# Mutations in a minibinder against a Streptomycetaceae carrier domain-containing protein

The target was a carrier domain-containing protein from Streptomycetaceae.

Target sequence: MRDTEFVQRVIGILTEAKELAALPEEAATGPDAASDHVIALLNELLEPIELPLDVPPDELVVALNHQVGGILLKLVGSFSAAFVELAHVHDMGRDDLSSADVLQAIALRAETLPSDGDD

Starting binder sequence: SPRRRTLAEIARLAREASDEYDRVIERLLNAGGDIDEKRRLVDEAQRLVYLMIFLAIRYGHRAAADN

Folding the sequences together gives this model.
């Protein structure tokens, strides 16, 4: 898949997540929040996983983890590129609150989120 | 609060997807030479990864909306 196609799919995922985040909590609890529509968009984003199915199962699991890792790296890179563009536009439009200020606020809030070992 | 209930619900769904992914991997490790079963299990694992990615994004956006 080409980089432009990858970015288009990332924009679609971010747009749907943004729309869901803007809904009132009661409206956001329906099946749409984890719908097959999101999975279908993600499937179009990714190349078919080409694995040598005729190898031993433990080798197949390693190959699957490698392919999943590659997919995650591409997604992280694509979201980071989208962030950079949005941060640039944001900073061009305001001089009282930078994207860096927003990132620091996010980091502070993350320290107050529950963790697996919390409690 | 409704926000905390929503975050808890998203986290629950993500943990359920993660638990199911672990079960799919166990079945894949025990699939033997059945190519059709391996293909089906790989496809299911892929679906669960995508679901977990989306739920993680949604969790982060709901957690951040407070500010």

Nothing here was measured at the bench: all structures and outcomes were computational predictions.

## Design 1: alanine in place of Phe54, glutamine in place of Asn67

These two binder mutations were predicted to be tolerated but offered no gain, so the starting design was kept. On helix 2, Ala54 still reached target Val38 without the aromatic ring. Terminal Gln67 only grazed target Arg109, against which Asn67 had rested.

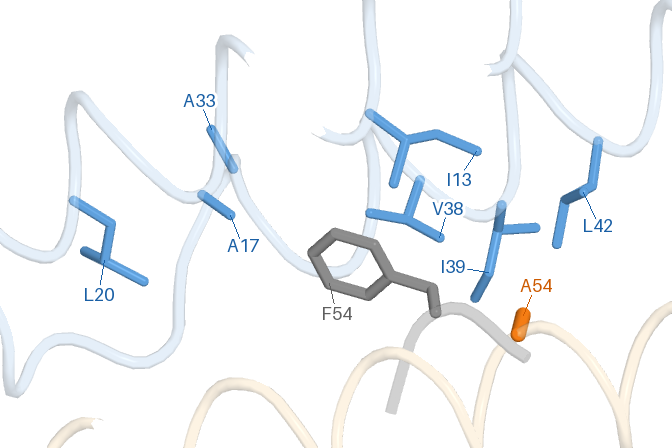
Alanine (orange) in place of Phe54 (gray), with target residues including Val38, Ile39 and Leu42 in blue. The close-ups each come from a single predicted structure, whose polar contacts are dashed; the description keeps to bonds found in a majority of the models.

## Design 2: phenylalanine in place of Leu28, tyrosine in place of Arg58

The pair was predicted to be severely damaging relative to the start, and no reliable complex emerged. Leu28 on helix 1 had lightly brushed target Leu60, Val61 and Leu64, while Arg58 on helix 2 had hydrogen-bonded to the backbone of target Ala28. Either new ring might have fitted poorly.

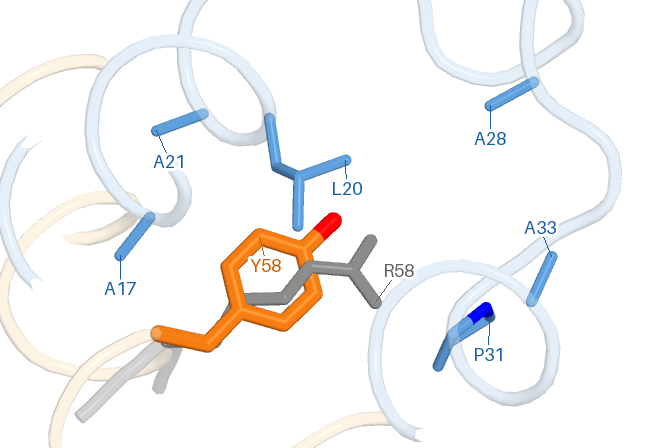
Tyrosine in place of Arg58, near target Ala28, Pro31 and Ala33.

## Design 3: methionine in place of Arg3, phenylalanine in place of Leu28, asparagine in place of Arg39, threonine in place of Ala63

This design greatly underperformed the start in silico and could not be placed reliably. Binder Arg39 had bonded to the backbone of target Ile49, whereas binder Arg3 and Ala63 had made only marginal contact. Phe28 was again a suspect, though it was not tested alone.

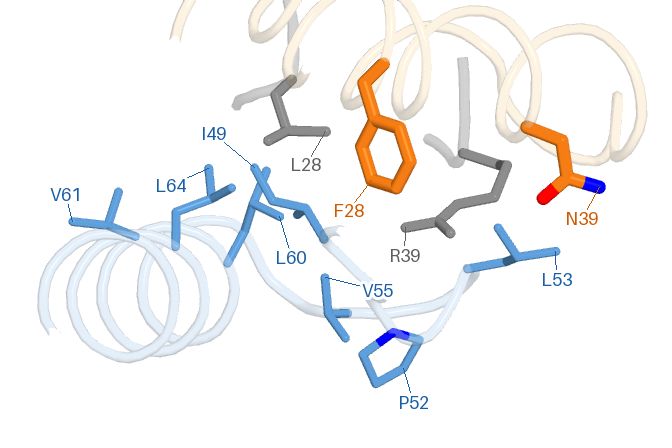
Phenylalanine in place of Leu28 and asparagine in place of Arg39, with target Ile49, Leu53, Leu60 and Val61.

## Design 4: glycine in place of Arg39

Removing this helix 2 side chain was predicted to be tolerated, leaving the start as the best design so far. The hydrogen bond to target Ile49 disappeared, as did most contact with target Leu53. New contacts nearby, including binder Val42 against target Leu60, may have compensated.

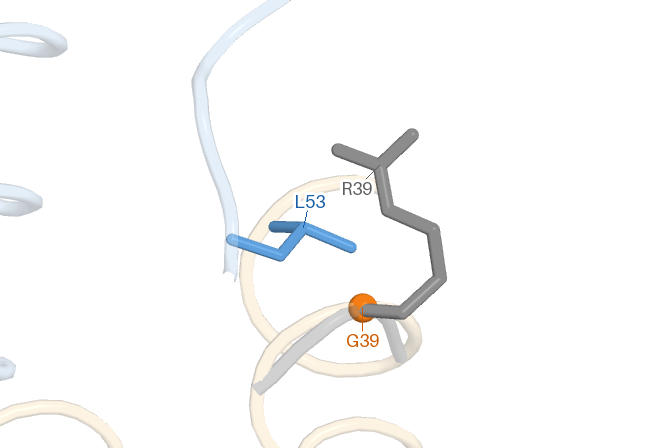
Glycine in place of Arg39 beside target Leu53, with the old binder laid onto the new pose.

## Design 5: lysine in place of Arg39, lysine in place of Arg62

These mutations were expected neither to help nor to hurt, and were not kept. Lys39 stayed against target Leu53 but lost the backbone bond, and Lys62 gave up a salt bridge to target Glu25. Neither polar interaction appeared essential.

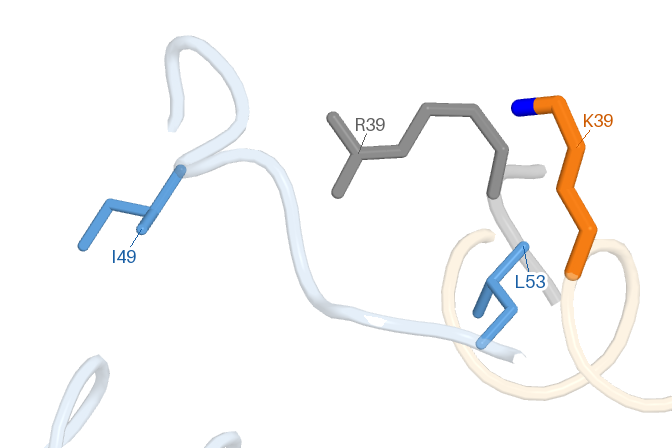
Lysine in place of Arg39, with target Ile49 and Leu53.

## Design 6: arginine in place of Tyr50

This mutation was predicted to be advantageous and gave the best design so far. Midway along helix 2, tyrosine had lain against target Leu42, Asn43 and Leu46. Arginine retained both leucine contacts and added a hydrogen bond to the backbone of target Leu46. Its long carbon stem probably suited the leucines while its polar tip reached a carbonyl.

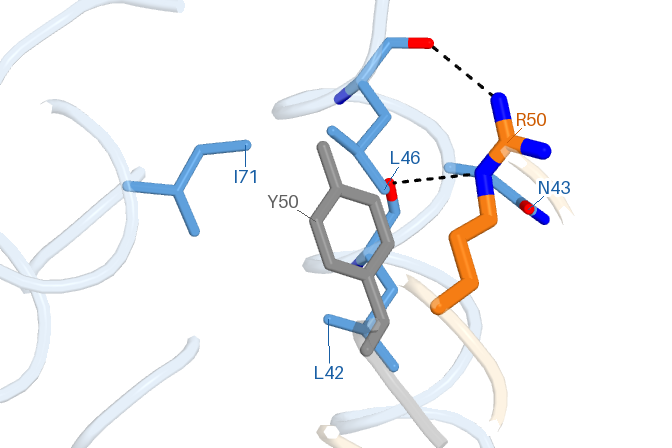
Arginine in place of Tyr50, among target Leu42, Asn43, Leu46 and Ile71.

## Design 7: phenylalanine in place of Leu28, tryptophan in place of Ile57, glutamine in place of Arg62

Added to design 6, this set was expected to hurt badly, and it yielded no trustworthy structure. Binder Ile57 and Arg62 had scarcely reached the target, but Leu28 had sat against target Leu60 and Val61. A rigid ring may have crowded that patch, although the bulky tryptophan could also have been responsible.

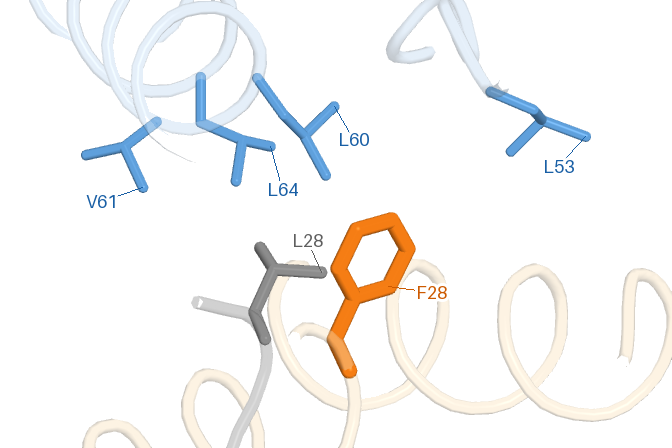
Phenylalanine in place of Leu28, with target Leu53, Leu60, Val61 and Leu64.

## Design 8: serine in place of Ala31, leucine in place of Glu37, lysine in place of Gln46

The combination outperformed design 6 in silico, and all three mutations were carried forward. On helix 2, Gln46 had hydrogen-bonded to target Gln67 and the backbone of target Glu47; lysine bonded instead to the backbone of target Ile49. Ser31, in the binder's loop, just brushed target Pro57, and position 37 had no steady contact before or after. Lysine's charged amine plausibly suited the backbone carbonyl, but its contribution was not isolated.

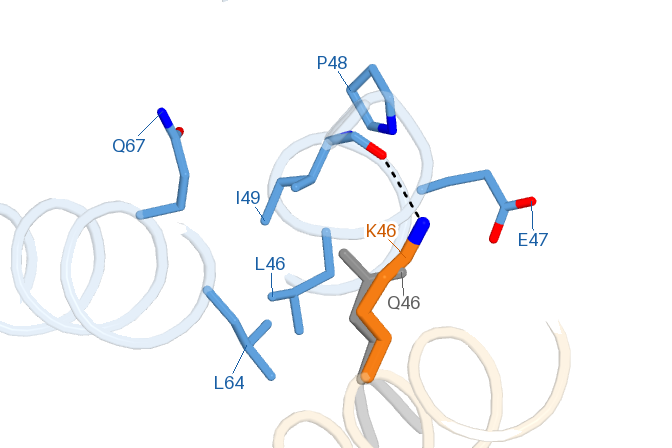
Lysine in place of Gln46, near target Glu47, Ile49 and Gln67.

## Design 9: isoleucine in place of Leu28, lysine in place of Met52, glutamate in place of Arg58, glutamine in place of Arg62

Together these were predicted to be advantageous over design 8, making this the best design so far. Ile28 met target Leu60 and Val61 as leucine had, and binder position 52 remained out of contact. Replacing the arginines removed backbone hydrogen bonds to target Pro31 and Ala28. Binder Arg50 gained contact with target Asn43, but the contacts did not clearly explain the improvement.

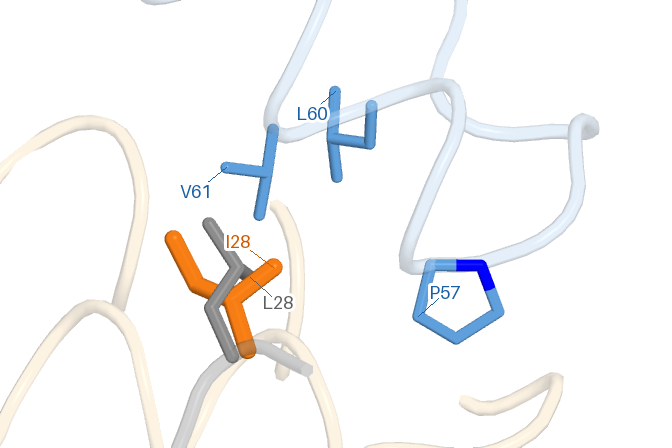
Isoleucine in place of Leu28, beside target Pro57, Leu60 and Val61.

## Design 10: glutamine in place of Arg3, alanine in place of Ile25, glutamate in place of Arg39

This design underperformed design 9 by a wide margin in silico. Ile25 on helix 1 had pressed against target Val61, which alanine hardly reached. Binder position 3 stayed out of contact, and Glu39 still met target Leu53. Lost hydrophobic packing was a plausible cause, though adding negative charge near an acidic target may also have mattered.

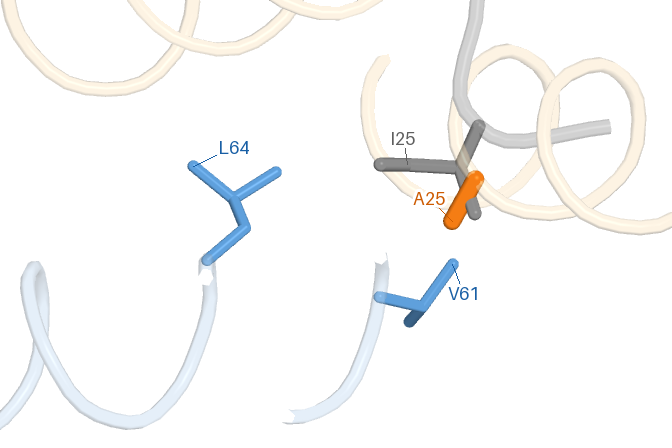
Alanine in place of Ile25, with target Val61 and Leu64.

## Design 11: asparagine in place of Lys38, glutamine in place of Lys46, aspartate in place of Arg50, arginine in place of Phe54

These helix 2 mutations were predicted to be strongly damaging to design 9. The shorter Asn38 lost lysine's backbone bonds to target Leu53 and Val55, and Asp50 no longer reached target Leu42 or Asn43. Gln46 still bonded to target backbone, and Arg54 still touched target Ile39. Reduced reach and positive charge probably contributed, but the effects could not be separated.

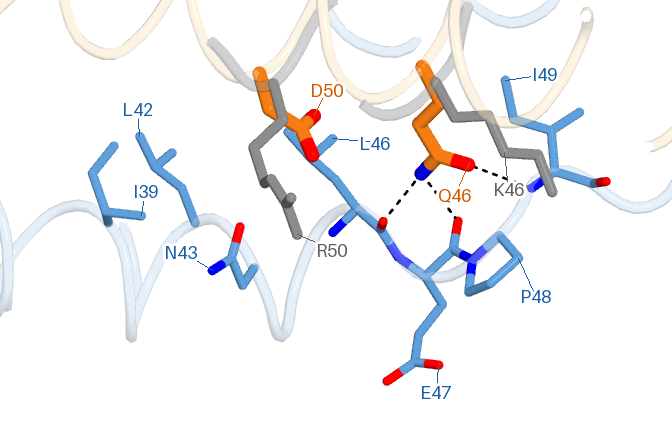
Glutamine in place of Lys46 and aspartate in place of Arg50, with target Leu42, Asn43, Leu46, Glu47 and Ile49.

## Design 12: tyrosine in place of Arg3, phenylalanine in place of Val49

The pair was expected to hurt design 9 severely and gave no dependable binding arrangement. Binder Arg3 had lacked a steady partner, whereas Val49 on helix 2 had nestled against target Leu46 and Val68. Phenylalanine may have been too large for that space.

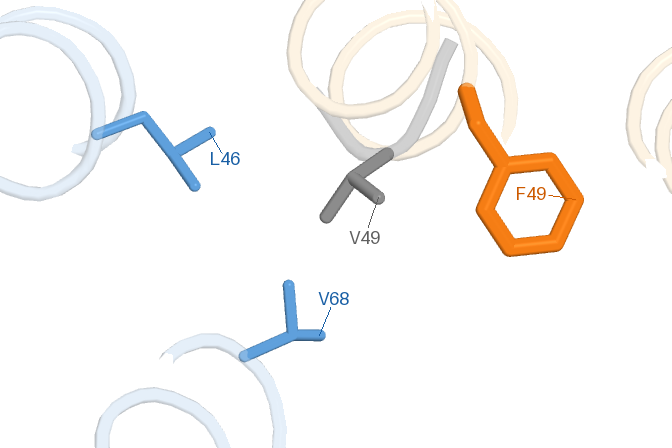
Phenylalanine in place of Val49, laid onto the earlier design's pose beside target Leu46 and Val68.

## Design 13: lysine in place of Leu29, tyrosine in place of Arg50

Against design 9, this design underperformed in silico. Leu29 on helix 1 had rested on target Asp58 and Val61, which lysine only skimmed. Tyr50 kept target Leu42 and Leu46 but lost the hydrogen bond to target Asn43. The result agreed with the preference for arginine in design 6, although both mutations could have contributed.

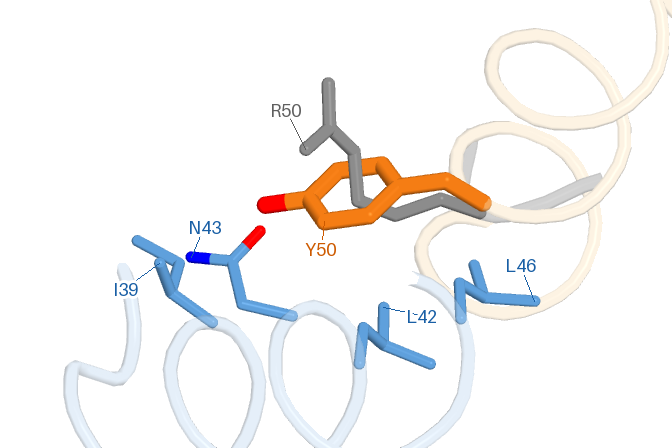
Tyrosine in place of Arg50, with target Ile39, Leu42, Asn43 and Leu46.

## Design 14: tyrosine in place of Arg3, valine in place of Tyr21, leucine in place of Ile25, isoleucine in place of Arg50

This set was predicted to be highly damaging to design 9, leaving no credible complex to inspect. Isoleucine could not have supplied Arg50's side-chain bond to target Asn43, and Leu25 changed the shape facing target Val61. Binder Tyr21 and Arg3 had made little or no contact. The cause remained unresolved.

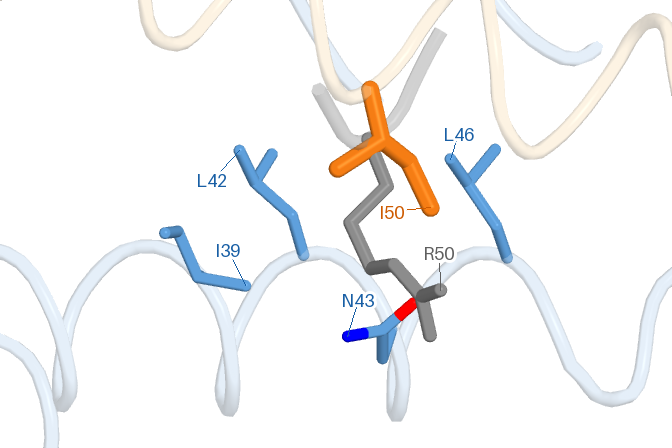
Isoleucine in place of Arg50, near target Leu42, Asn43 and Leu46.

## Design 15: isoleucine in place of Ala8, methionine in place of Ile28

These helix 1 mutations were expected to help relative to design 9, and both were kept. Ala8 had made no steady contact, but isoleucine reached Pro114 and Asp118 in the target's tail. Met28 retained target Leu60 and Val61 and added Leu64, perhaps because its flexible chain could extend where a rigid ring could not. Binder Arg3 and Arg4 also engaged target Glu25 and Pro114, respectively. Either mutation could have supplied the gain.

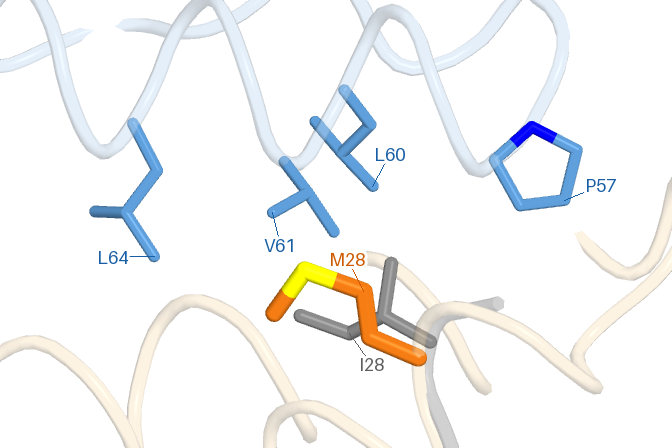
Methionine in place of Ile28, with target Pro57, Leu60, Val61 and Leu64.

## Design 16: glutamine in place of Lys38, tyrosine in place of Lys46, leucine in place of Ile53, asparagine in place of Glu58

In silico, this design greatly underperformed design 15. Gln38 lost the backbone bonds to target Leu53 and Val55, and Tyr46 lost those to target Leu46, Glu47 and Ile49. Binder Leu53 traded target Leu72 for Leu75, while Asn58 gained backbone bonds to target Pro31 and Ala33. Losing the two lysines was the likeliest explanation, though neither was removed alone.

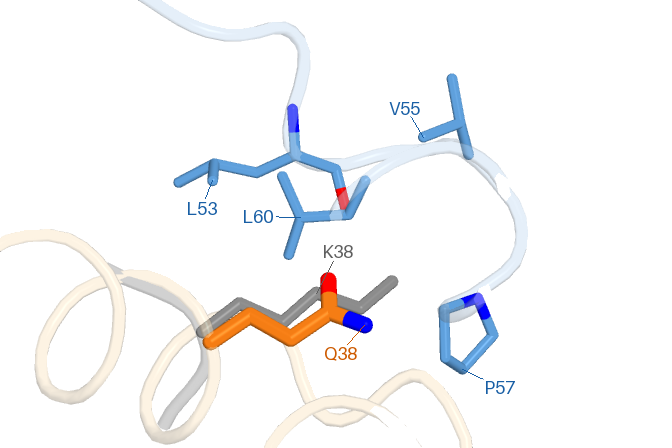
Glutamine in place of Lys38, with target Leu53, Val55, Pro57 and Leu60.

## The final design and the target's preferences

Design 15 was the best overall and far outperformed the start in silico. It carried the new residues Ile8, Met28, Ser31, Leu37, Lys46, Arg50, Lys52, Glu58 and Gln62.

Final binder sequence: SPRRRTLIEIARLAREASDEYDRVIERMLNSGGDIDLKRRLVDEAKRLVRLKIFLAIEYGHQAAADN

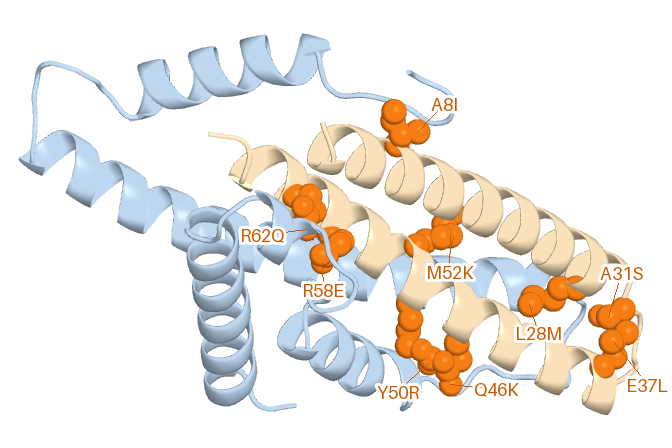
The final complex, with the target in pale blue, the binder in pale orange and side chains that differ from the start as orange spheres.

The predictions favored a largely aliphatic binding face. Binder Ile25, Met28 and Leu29 covered the patch around target Val61, while binder Val42, Val49 and Ile53 met target Leu51, Val68 and Leu72, respectively. At the target's tail, binder Ile8 lay against Pro114 and binder Arg15 formed a salt bridge with Asp116.

They also favored long, positively charged hydrogen-bond donors at binder positions 38, 46 and 50. The two lysines engaged target backbone, and Arg50 bonded to target Asn43 and paired with target Glu47. Only Arg50's predicted benefit was isolated. Positive charge was not needed everywhere, since the binder's arginines at 39, 58 and 62 were replaceable.

On the evidence of combined mutations, the predictions disfavored phenylalanine at binder positions 28 and 49, alanine at 25, lysine at 29, and neutral or acidic replacements for the basic residues at 38, 46 and 50.